# Interface edits in a minibinder against a putative Corynebacterium phosphatase

The target is a putative phosphatase from Corynebacterium, and the sequence used here may cover only one domain of the protein.

Target sequence: MSILLLDVDGTLIDSLPGIRAGFLHTLDQMGWEHPSEEFTRLIAGPPMEVTLQKVGMTPEQAREGLGIYLDYTAGGGWADATTFPGMLDLVRTWKEQGLTLATATSKGEGFARKILDREGFLPYLDFLGAAEEDGQRRSKTAVIDYVLSSNGWKGQTSDILMVGDRSHDIEGAAHFHLDTVAVSWGYGTADEWAHARYIAHTPQELEGIVHDWLHNTSSTRG

Starting binder, 64 residues: MELTERQRRQLEALKAAFEANGVSFDPEDFGIDDMTEEEYAEFFEMEKNILRSQFGVDEAVFDV

Predicted structure:
Amino acid sequence: MSILLLDVDGTLIDSLPGIRAGFLHTLDQMGWEHPSEEFTRLIAGPPMEVTLQKVGMTPEQAREGLGIYLDYTAGGGWADATTFPGMLDLVRTWKEQGLTLATATSKGEGFARKILDREGFLPYLDFLGAAEEDGQRRSKTAVIDYVLSSNGWKGQTSDILMVGDRSHDIEGAAHFHLDTVAVSWGYGTADEWAHARYIAHTPQELEGIVHDWLHNTSSTRG
Amino acid sequence: MELTERQRRQLEALKAAFEANGVSFDPEDFGIDDMTEEEYAEFFEMEKNILRSQFGVDEAVFDV
């Protein structure tokens, strides 16, 4: 059985517009100055609470800000996102090829389900791995643990390839001995990808990498 | 390699921190006995990075 773990934000879905708008809305509501555009481009991926502390909020202020951010997102911000060109077709092709597909996203499960449904991904996903809004499963590593445990996949990590755009994807996958493909069209930087087994610069390149991985993995096990 | 007492305390600190955040941690899953000292040091730095960057754990908890 060959399994892909797929990040959502920065891999399948270009969600930075909604995340950025919600973040800036939160800062406005709390009377905070906006950080640089460079900082703002890197906020997709890390938990929003961590990002709010990086701009100088105390943990208590960051929790208040998180509430404001989540209200903005629930009120419509979740929908300010689009599928990266080619990714829906590619996910459909992988499912038709017989791959098992699961997400592993730090996005809250309710919002992840809404956007994946709207964009047409849900029929192809065998498992939706996402963050809890008010539980301990909030980071990439915790989500990957949840996905592996829920499906009994911890004994077959050589059959799993993680696809993501940020260092959290690569580090979280490495914790469980999973290989990774870093995608360059998302929100990460080249320094973040240094420990990825593969780097894809287009969906077509990603398709070729996965194809080669499937044939090498099957042959090695065979 | 044989674990030093400090390395044993480091692994206990990693386990406690991951489990407090809902992630299982078993040092045997990483093959630590087969690591060189350099490989162990890289492993420990990676695991601290995960805890700091993804879970907000203060690195001072690993000053054992």

The site consists mainly of two helical stretches of the target. One carries K140, T141, A142 and D145, and the other H168, E171, A174, H175 and F176, with Q136, S139 and H177 in adjoining loops. The binder meets this surface with helix 1, helix 2 and a loop between them.

All structures and changes in binding described here are computed, and none is measured in the laboratory. Each variant is made from, and compared with, the working design, meaning the best design up to that point.

## Helix 2 beside target H168 and E171

The first edit is Q54T. In the starting binder, Q54 of helix 2 rests against target H168 and hydrogen-bonds to the T141 side chain and the backbones of T141 and H168. The edit seems to hurt predicted binding. No reliable bound arrangement emerges, so the new contacts are unknown. Threonine is shorter than glutamine and probably cannot bridge the two parts of the site.

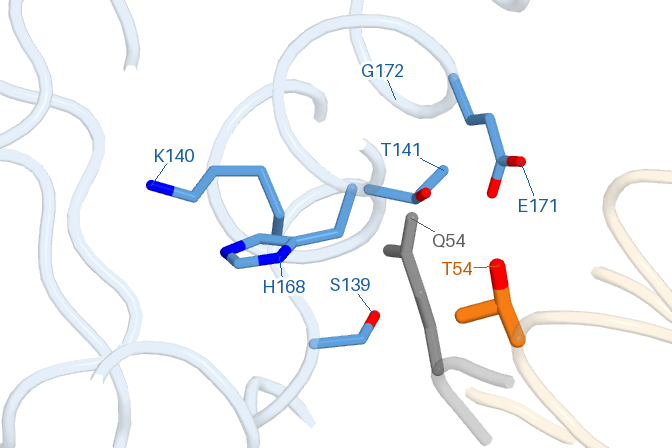
Q54T near target T141, H168 and E171, with the old side chain in gray, the new one in orange and target residues in blue. Only one of the repeated predictions is pictured each time, with dashes for its possible hydrogen bonds; the text counts only contacts that most of the models share.

M46F replaces a helix 2 methionine that only grazes target A174. Predicted affinity improves greatly over the working design. F46 lies against target E171 and A174, and binder N49 gains a hydrogen bond to E171. The broad, rigid ring probably covers this patch better than a flexible methionine does. M46F is carried forward.

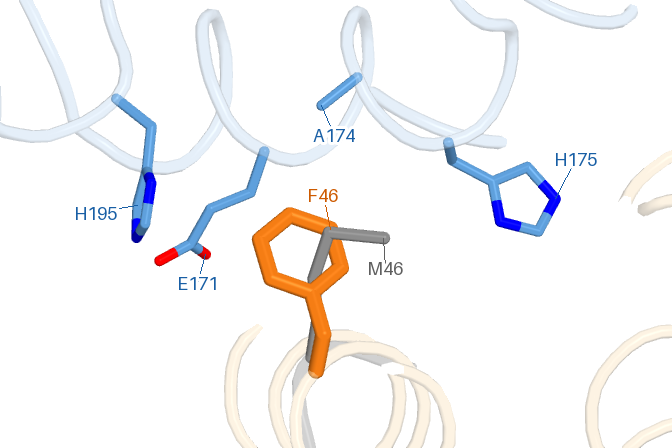
M46F beside target E171, A174 and H175.

## The phenylalanines facing target H175 and T141

E19K/F30E/F55E alters all three binder segments. E19 in helix 1 brushes target Q136, F30 in the loop contacts H175 and H177, and F55 in helix 2 covers S139, T141 and A142. The prediction is that this variant may well bind far less tightly than the working design. It has no dependable placement on the target. Putting carboxylates where rings were sheltered is a plausible cause, although the edits cannot be separated.

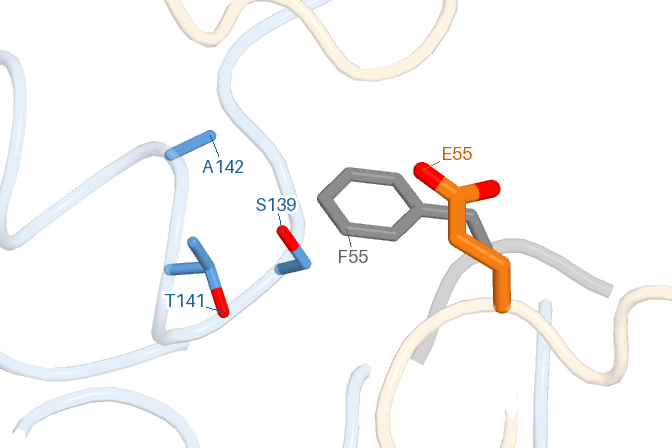
F55E beside target S139, T141 and A142.

F18L/F25Y/F30R changes the phenylalanines gathered around target H175: F18 from helix 1, and F25 and F30 from the loop, the last also reaching H177. Relative to the working design, the set sharply lowers computed affinity. The binder's position becomes uncertain. A smaller side chain, an added hydroxyl and a positive charge could each disturb the nonpolar enclosure of the histidine.

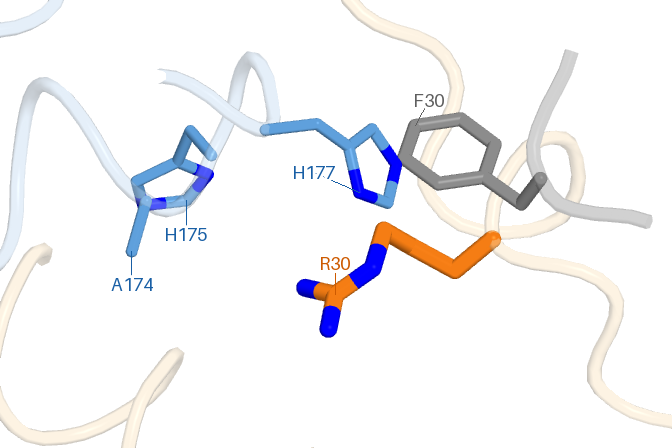
F30R beside target A174, H175 and H177.

F25Q/S53Y/F55T involves binder F25, against target H175; S53, in slight contact with H168 and E171; and F55, over S139, T141 and A142. These edits seem to hurt predicted binding severely. No trustworthy complex is obtained. The loss of aromatic surface may be responsible, as may crowding by the tyrosine at position 53.

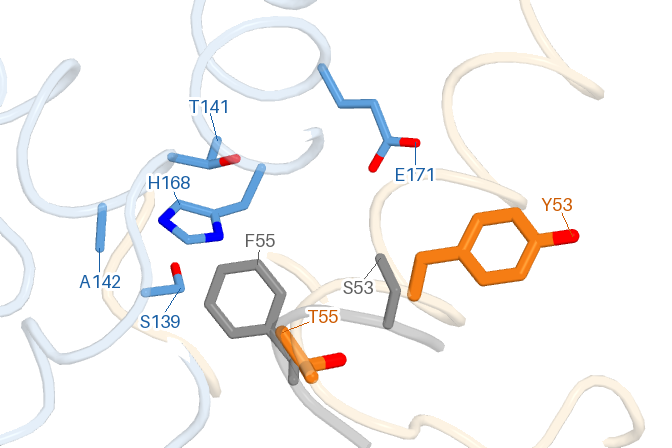
S53Y and F55T near target S139, T141, A142, H168 and E171.

## Along helix 2

F46Q/Q54E/F55M replaces the ring against target E171 and A174, the glutamine bridging T141 and H168, and the ring over S139, T141 and A142. Predicted affinity is roughly retained, and the working design is unchanged.

Q46 makes no lasting contact, M55 touches target S139, and binder S24 loses its hydrogen bond to K154. E54 lies against target S139 and H168 and hydrogen-bonds to the T141 side chain and the K140 and T141 backbones, but sits close to the like charge of E171. Glutamate has the reach of glutamine, which may preserve the anchor. Because F46 was favorable by itself, the even result could conceal offsetting losses and gains.

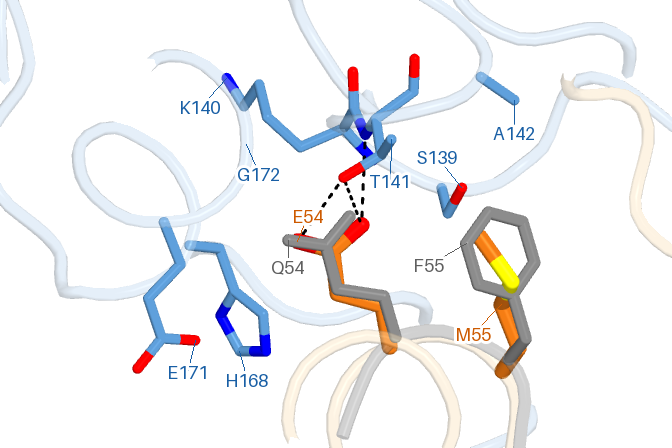
Q54E and F55M near target S139, K140, T141, H168 and E171.

F18S/F46H/N49G alters binder F18, beside target H175; F46, against E171 and A174; and N49, which hydrogen-bonds to E171. In the prediction, the variant may well bind much more weakly than the working design. Its docking is unresolved. Serine and histidine offer less nonpolar surface than phenylalanine, while glycine removes a hydrogen-bonding group and tends to destabilize helices. Any of these could contribute.

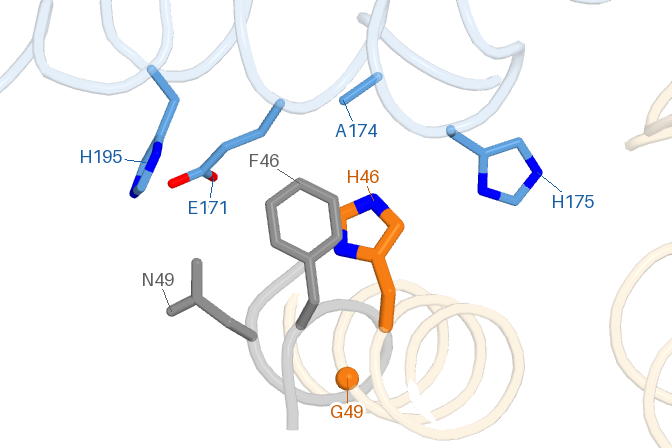
F46H and N49G near target E171, A174 and H175.

N49D/I50V/Q54Y changes the asparagine bonded to target E171, the isoleucine nestled among T141, E171 and H175, and the glutamine linking T141 with H168. Against the working design, it lowers expected affinity by a wide margin. No settled binding mode is found. Aspartate may repel target E171, valine may leave a gap, and tyrosine may not fit where glutamine did, but their shares are unknown.

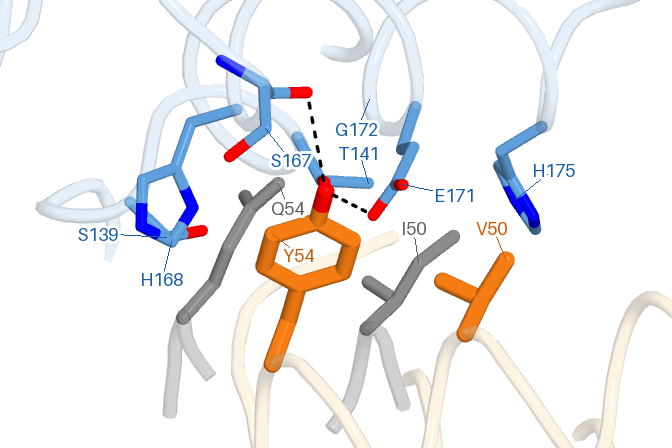
Q54Y and I50V near target T141, H168, E171 and H175.

E37D/Y40F/F55M combines edits at two helix 2 positions that have no persistent target contact with one at F55, which covers target S139, T141 and A142. The combination seems to help predicted binding greatly.

D37 and F40 likewise make no regular contact. M55 lies against target S139 and T141, the backbone of binder S53 gains a hydrogen bond to H168, and S24 loses its bond to K154. A flexible methionine may let helix 2 seat better, although this variant alone cannot exclude indirect effects of the other edits. All three are carried forward alongside M46F.

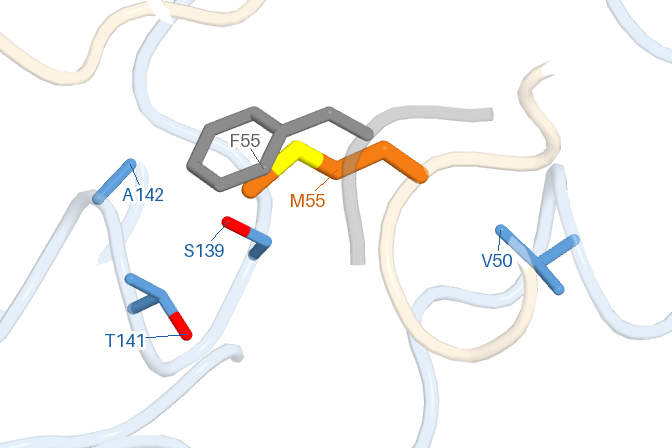
F55M beside target V50, S139, T141 and A142.

## The loop and its flanking helices

G22L/V23A/S24P rewrites a stretch of the binder loop. G22 skims target Q136, A142 and D145, V23 sits against T141, A142 and D145, and the S24 backbone hydrogen-bonds to D145. Predicted affinity falls far below that of the working design.

L22 reaches target Q136 and R137. A23 keeps T141 and forms a backbone hydrogen bond to H175, but gives up A142 and D145. P24 makes only glancing contacts, and binder I50 loses H175. Proline has no backbone NH to offer D145, and replacing glycine further restricts the chain, so the loop probably shifts.

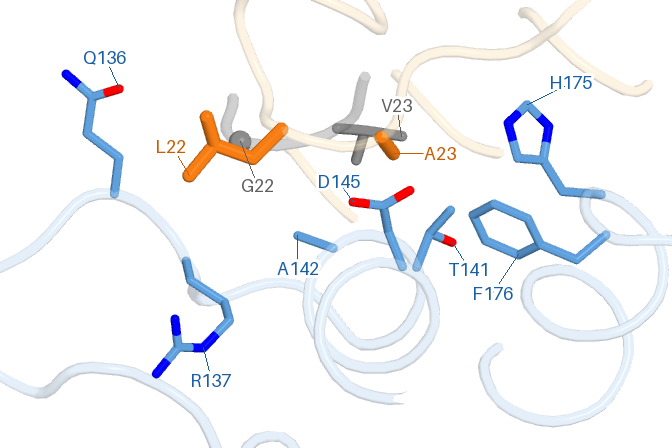
V23A and G22L near target Q136, R137, T141, A142, D145 and H175.

N21D/F46H/E47I involves binder N21 in helix 1, which lightly touches target Q136 and A142; F46, against E171 and A174; and E47, which contacts and hydrogen-bonds to H175. As modelled, the variant may well bind far less tightly than the working design. Its placement is unreliable. Isoleucine cannot supply the glutamate's hydrogen bond, and histidine may cover the F46 patch poorly, though neither edit is tested alone.

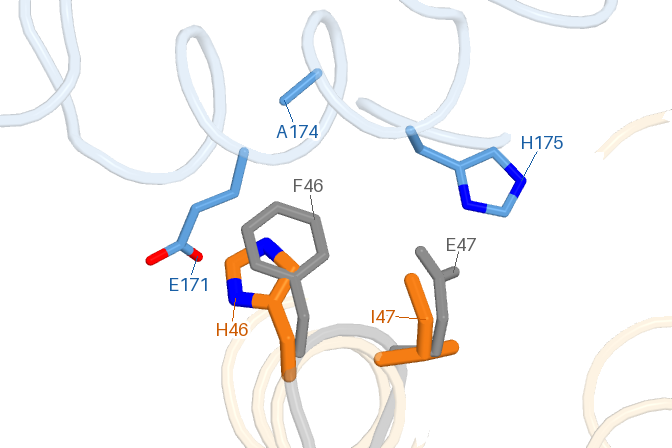
F46H and E47I near target E171, A174 and H175, with the variant laid onto the earlier design's pose.

N49Y/S53Q/Q54Y alters a set of hydrogen-bonding residues on helix 2: N49 bonds to target E171, the S53 backbone to H168, and Q54 to T141 and H168. With the working design as the baseline, it greatly lowers predicted affinity.

Both tyrosines contact and hydrogen-bond to target E171, and Y54 also bonds to S167 and rests against H168. Binder S24 gains a bond to D145. However, Q53 has no stable contact and the bonds from position 54 to T141 vanish. Binder F25 also loses H175, D29 loses H177, and F46 loses E171. The bulky rings appear to make local contacts at the expense of the overall fit.

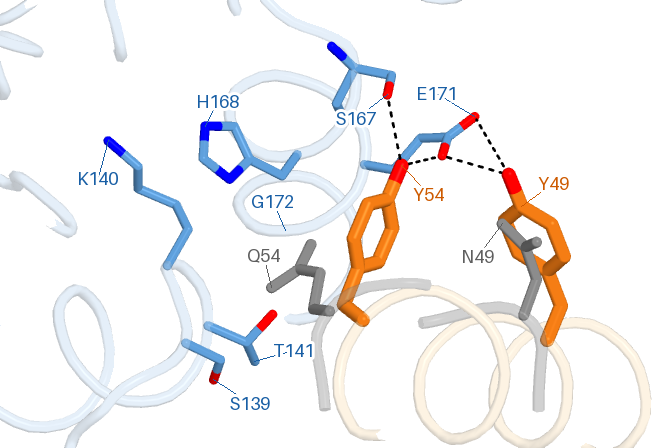
Q54Y and N49Y near target T141, S167, H168 and E171.

D29H changes a loop residue whose backbone hydrogen-bonds to target H177. The edit seems to hurt predicted binding. H29 keeps that bond, while the distant one between binder S53 and target H168 disappears. The local contacts do not explain the result, though an effect on loop shape or charge is possible.

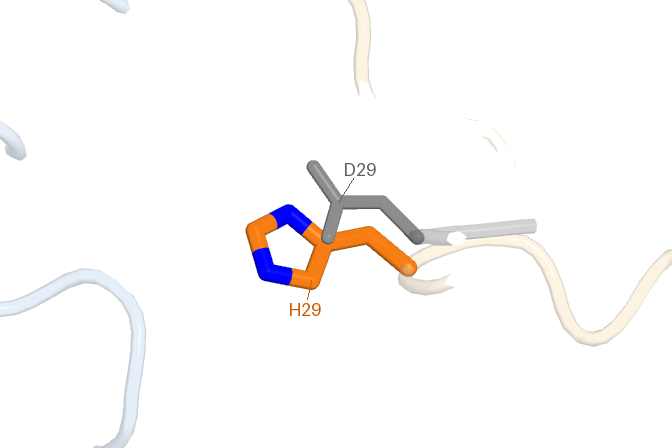
D29H, with no target residue close enough to be drawn.

## Binder positions 55 and 30 and their surroundings

M55H replaces the methionine lying against target S139 and T141. Computed affinity is greatly diminished relative to the working design. No convincing bound structure results. A rigid, polar ring is probably a poor substitute for a pliable, nonpolar chain here.

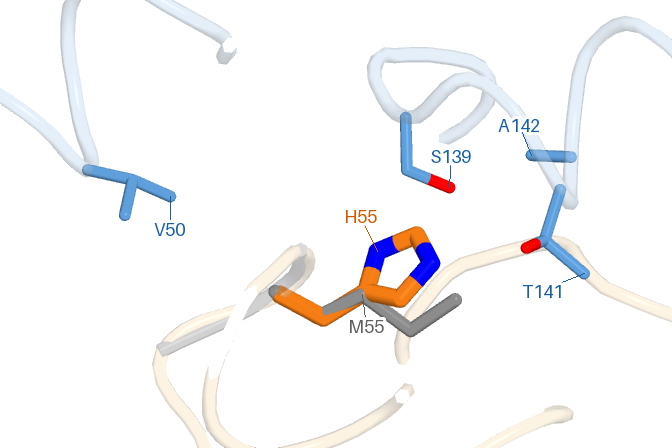
M55H near target S139, T141 and A142, with the variant laid onto the earlier design's pose.

M55F returns the original phenylalanine to the same position over target S139 and T141, leaving D37 and F40 in place. The prediction suggests that this variant may well bind much less tightly than the working design.

F55 regains target A142, and binder S24 gains hydrogen bonds to D145 and K154, but the S53 backbone bond to H168 is lost. The ring may hold helix 2 in a less favorable position despite these added contacts. This reversal isolates position 55 and supports methionine as a major source of the gain from E37D/Y40F/F55M.

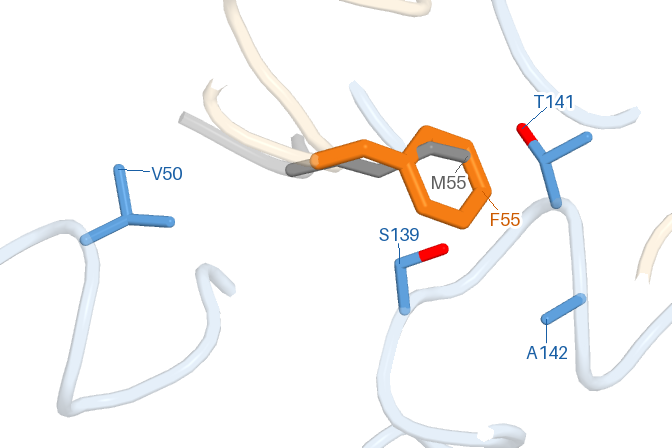
M55F beside target V50, S139, T141 and A142.

F30L/F46Q/Q54L replaces the ring against target H175 and H177, the ring against E171 and A174, and the glutamine bonded to T141 and H168. Compared with the working design, it lowers modelled affinity steeply.

L30 keeps target H175 and bonds to H177 through its backbone, while Q46 only brushes A174 and H175. L54 lies against H168 and E171 without hydrogen bonding. Binder S53 gains a bond to E171, but N49 loses its own, D29 loses H177, and I50 loses T141. Since F46Q also appears in the roughly neutral variant with E54, suspicion falls on the leucines, although the backgrounds differ.

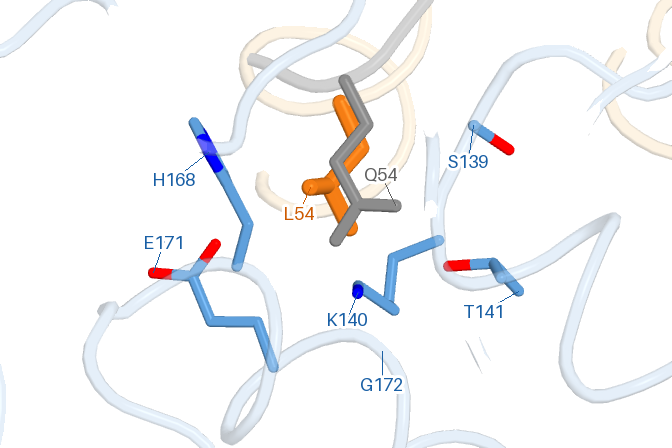
Q54L near target S139, T141, H168 and E171.

A20Q/F30Y/M55A changes binder A20 in helix 1, which just reaches target Q136; F30, against H175 and H177; and M55, against S139 and T141. The edits seem to hurt predicted binding badly.

Q20 forms a backbone hydrogen bond to target Q136, and Y30 keeps both histidine contacts while adding hydrogen bonds to H175. A55 leaves S139 and T141 and only grazes target V50, and binder N49 loses its bond to E171. The space vacated by methionine may outweigh the new bonds, though the tyrosine could also carry a cost.

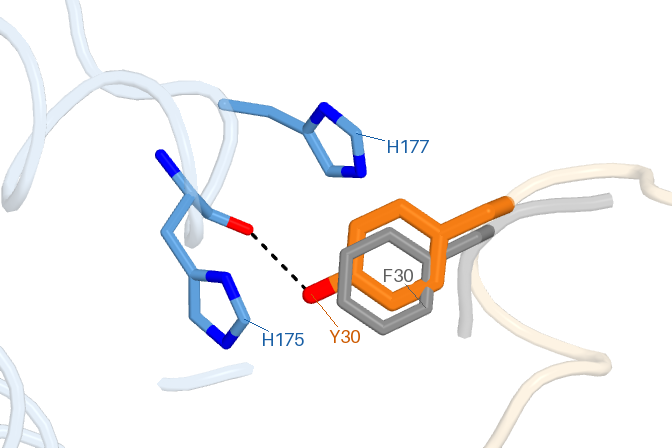
F30Y beside target H175 and H177.

F30N replaces only the loop ring that contacts target H175 and H177. Predicted affinity is diminished relative to the working design. N30 hydrogen-bonds to H177 but no longer lies against either histidine. The polar bond apparently does not compensate for the lost ring surface.

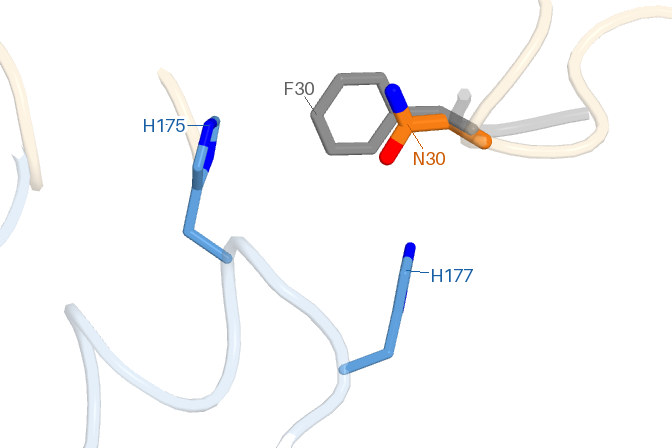
F30N beside target H175 and H177.

## The interface as a whole

The best design carries E37D/Y40F/M46F/F55M and is predicted, with a confidently modelled interface, to bind far better than the starting binder.

Final sequence: MELTERQRRQLEALKAAFEANGVSFDPEDFGIDDMTDEEFAEFFEFEKNILRSQMGVDEAVFDV

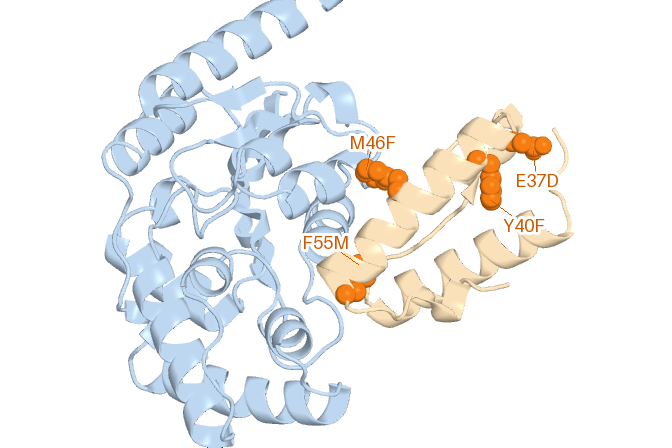
The final complex, with the target in pale blue, the binder in pale orange and side chains that differ from the start as orange spheres.

The predictions favor a helix 2 with phenylalanine at binder position 46, covering target E171 and A174, and methionine at 55, against S139 and T141. Position 55 appears to need a long, flexible, nonpolar side chain, since both phenylalanine and histidine do much worse. Position 54 favors glutamine, which can hydrogen-bond to both target T141 and H168. Threonine is poorer there, and glutamate appears tolerated in one combination.

Around target H175, the predictions favor keeping binder F18, F25 and F30, with I50 and the hydrogen-bonding E47 alongside. N49 supplies a bond to target E171. In the loop, V23 covers target T141, A142 and D145, and the S24 and D29 backbones bond to D145 and H177. Of these binder residues, only F30 and D29 are tested singly, and each is preferred to its replacement. The case for the others rests on contacts and combined edits.

The modelled results argue against trading nonpolar contacts for small polar or charged groups, crowding helix 2 with tyrosines, or shortening and stiffening residues in the loop around position 23. Several variants gain hydrogen bonds yet lose predicted affinity, so a new bond appears worthwhile only if the surrounding fit is preserved.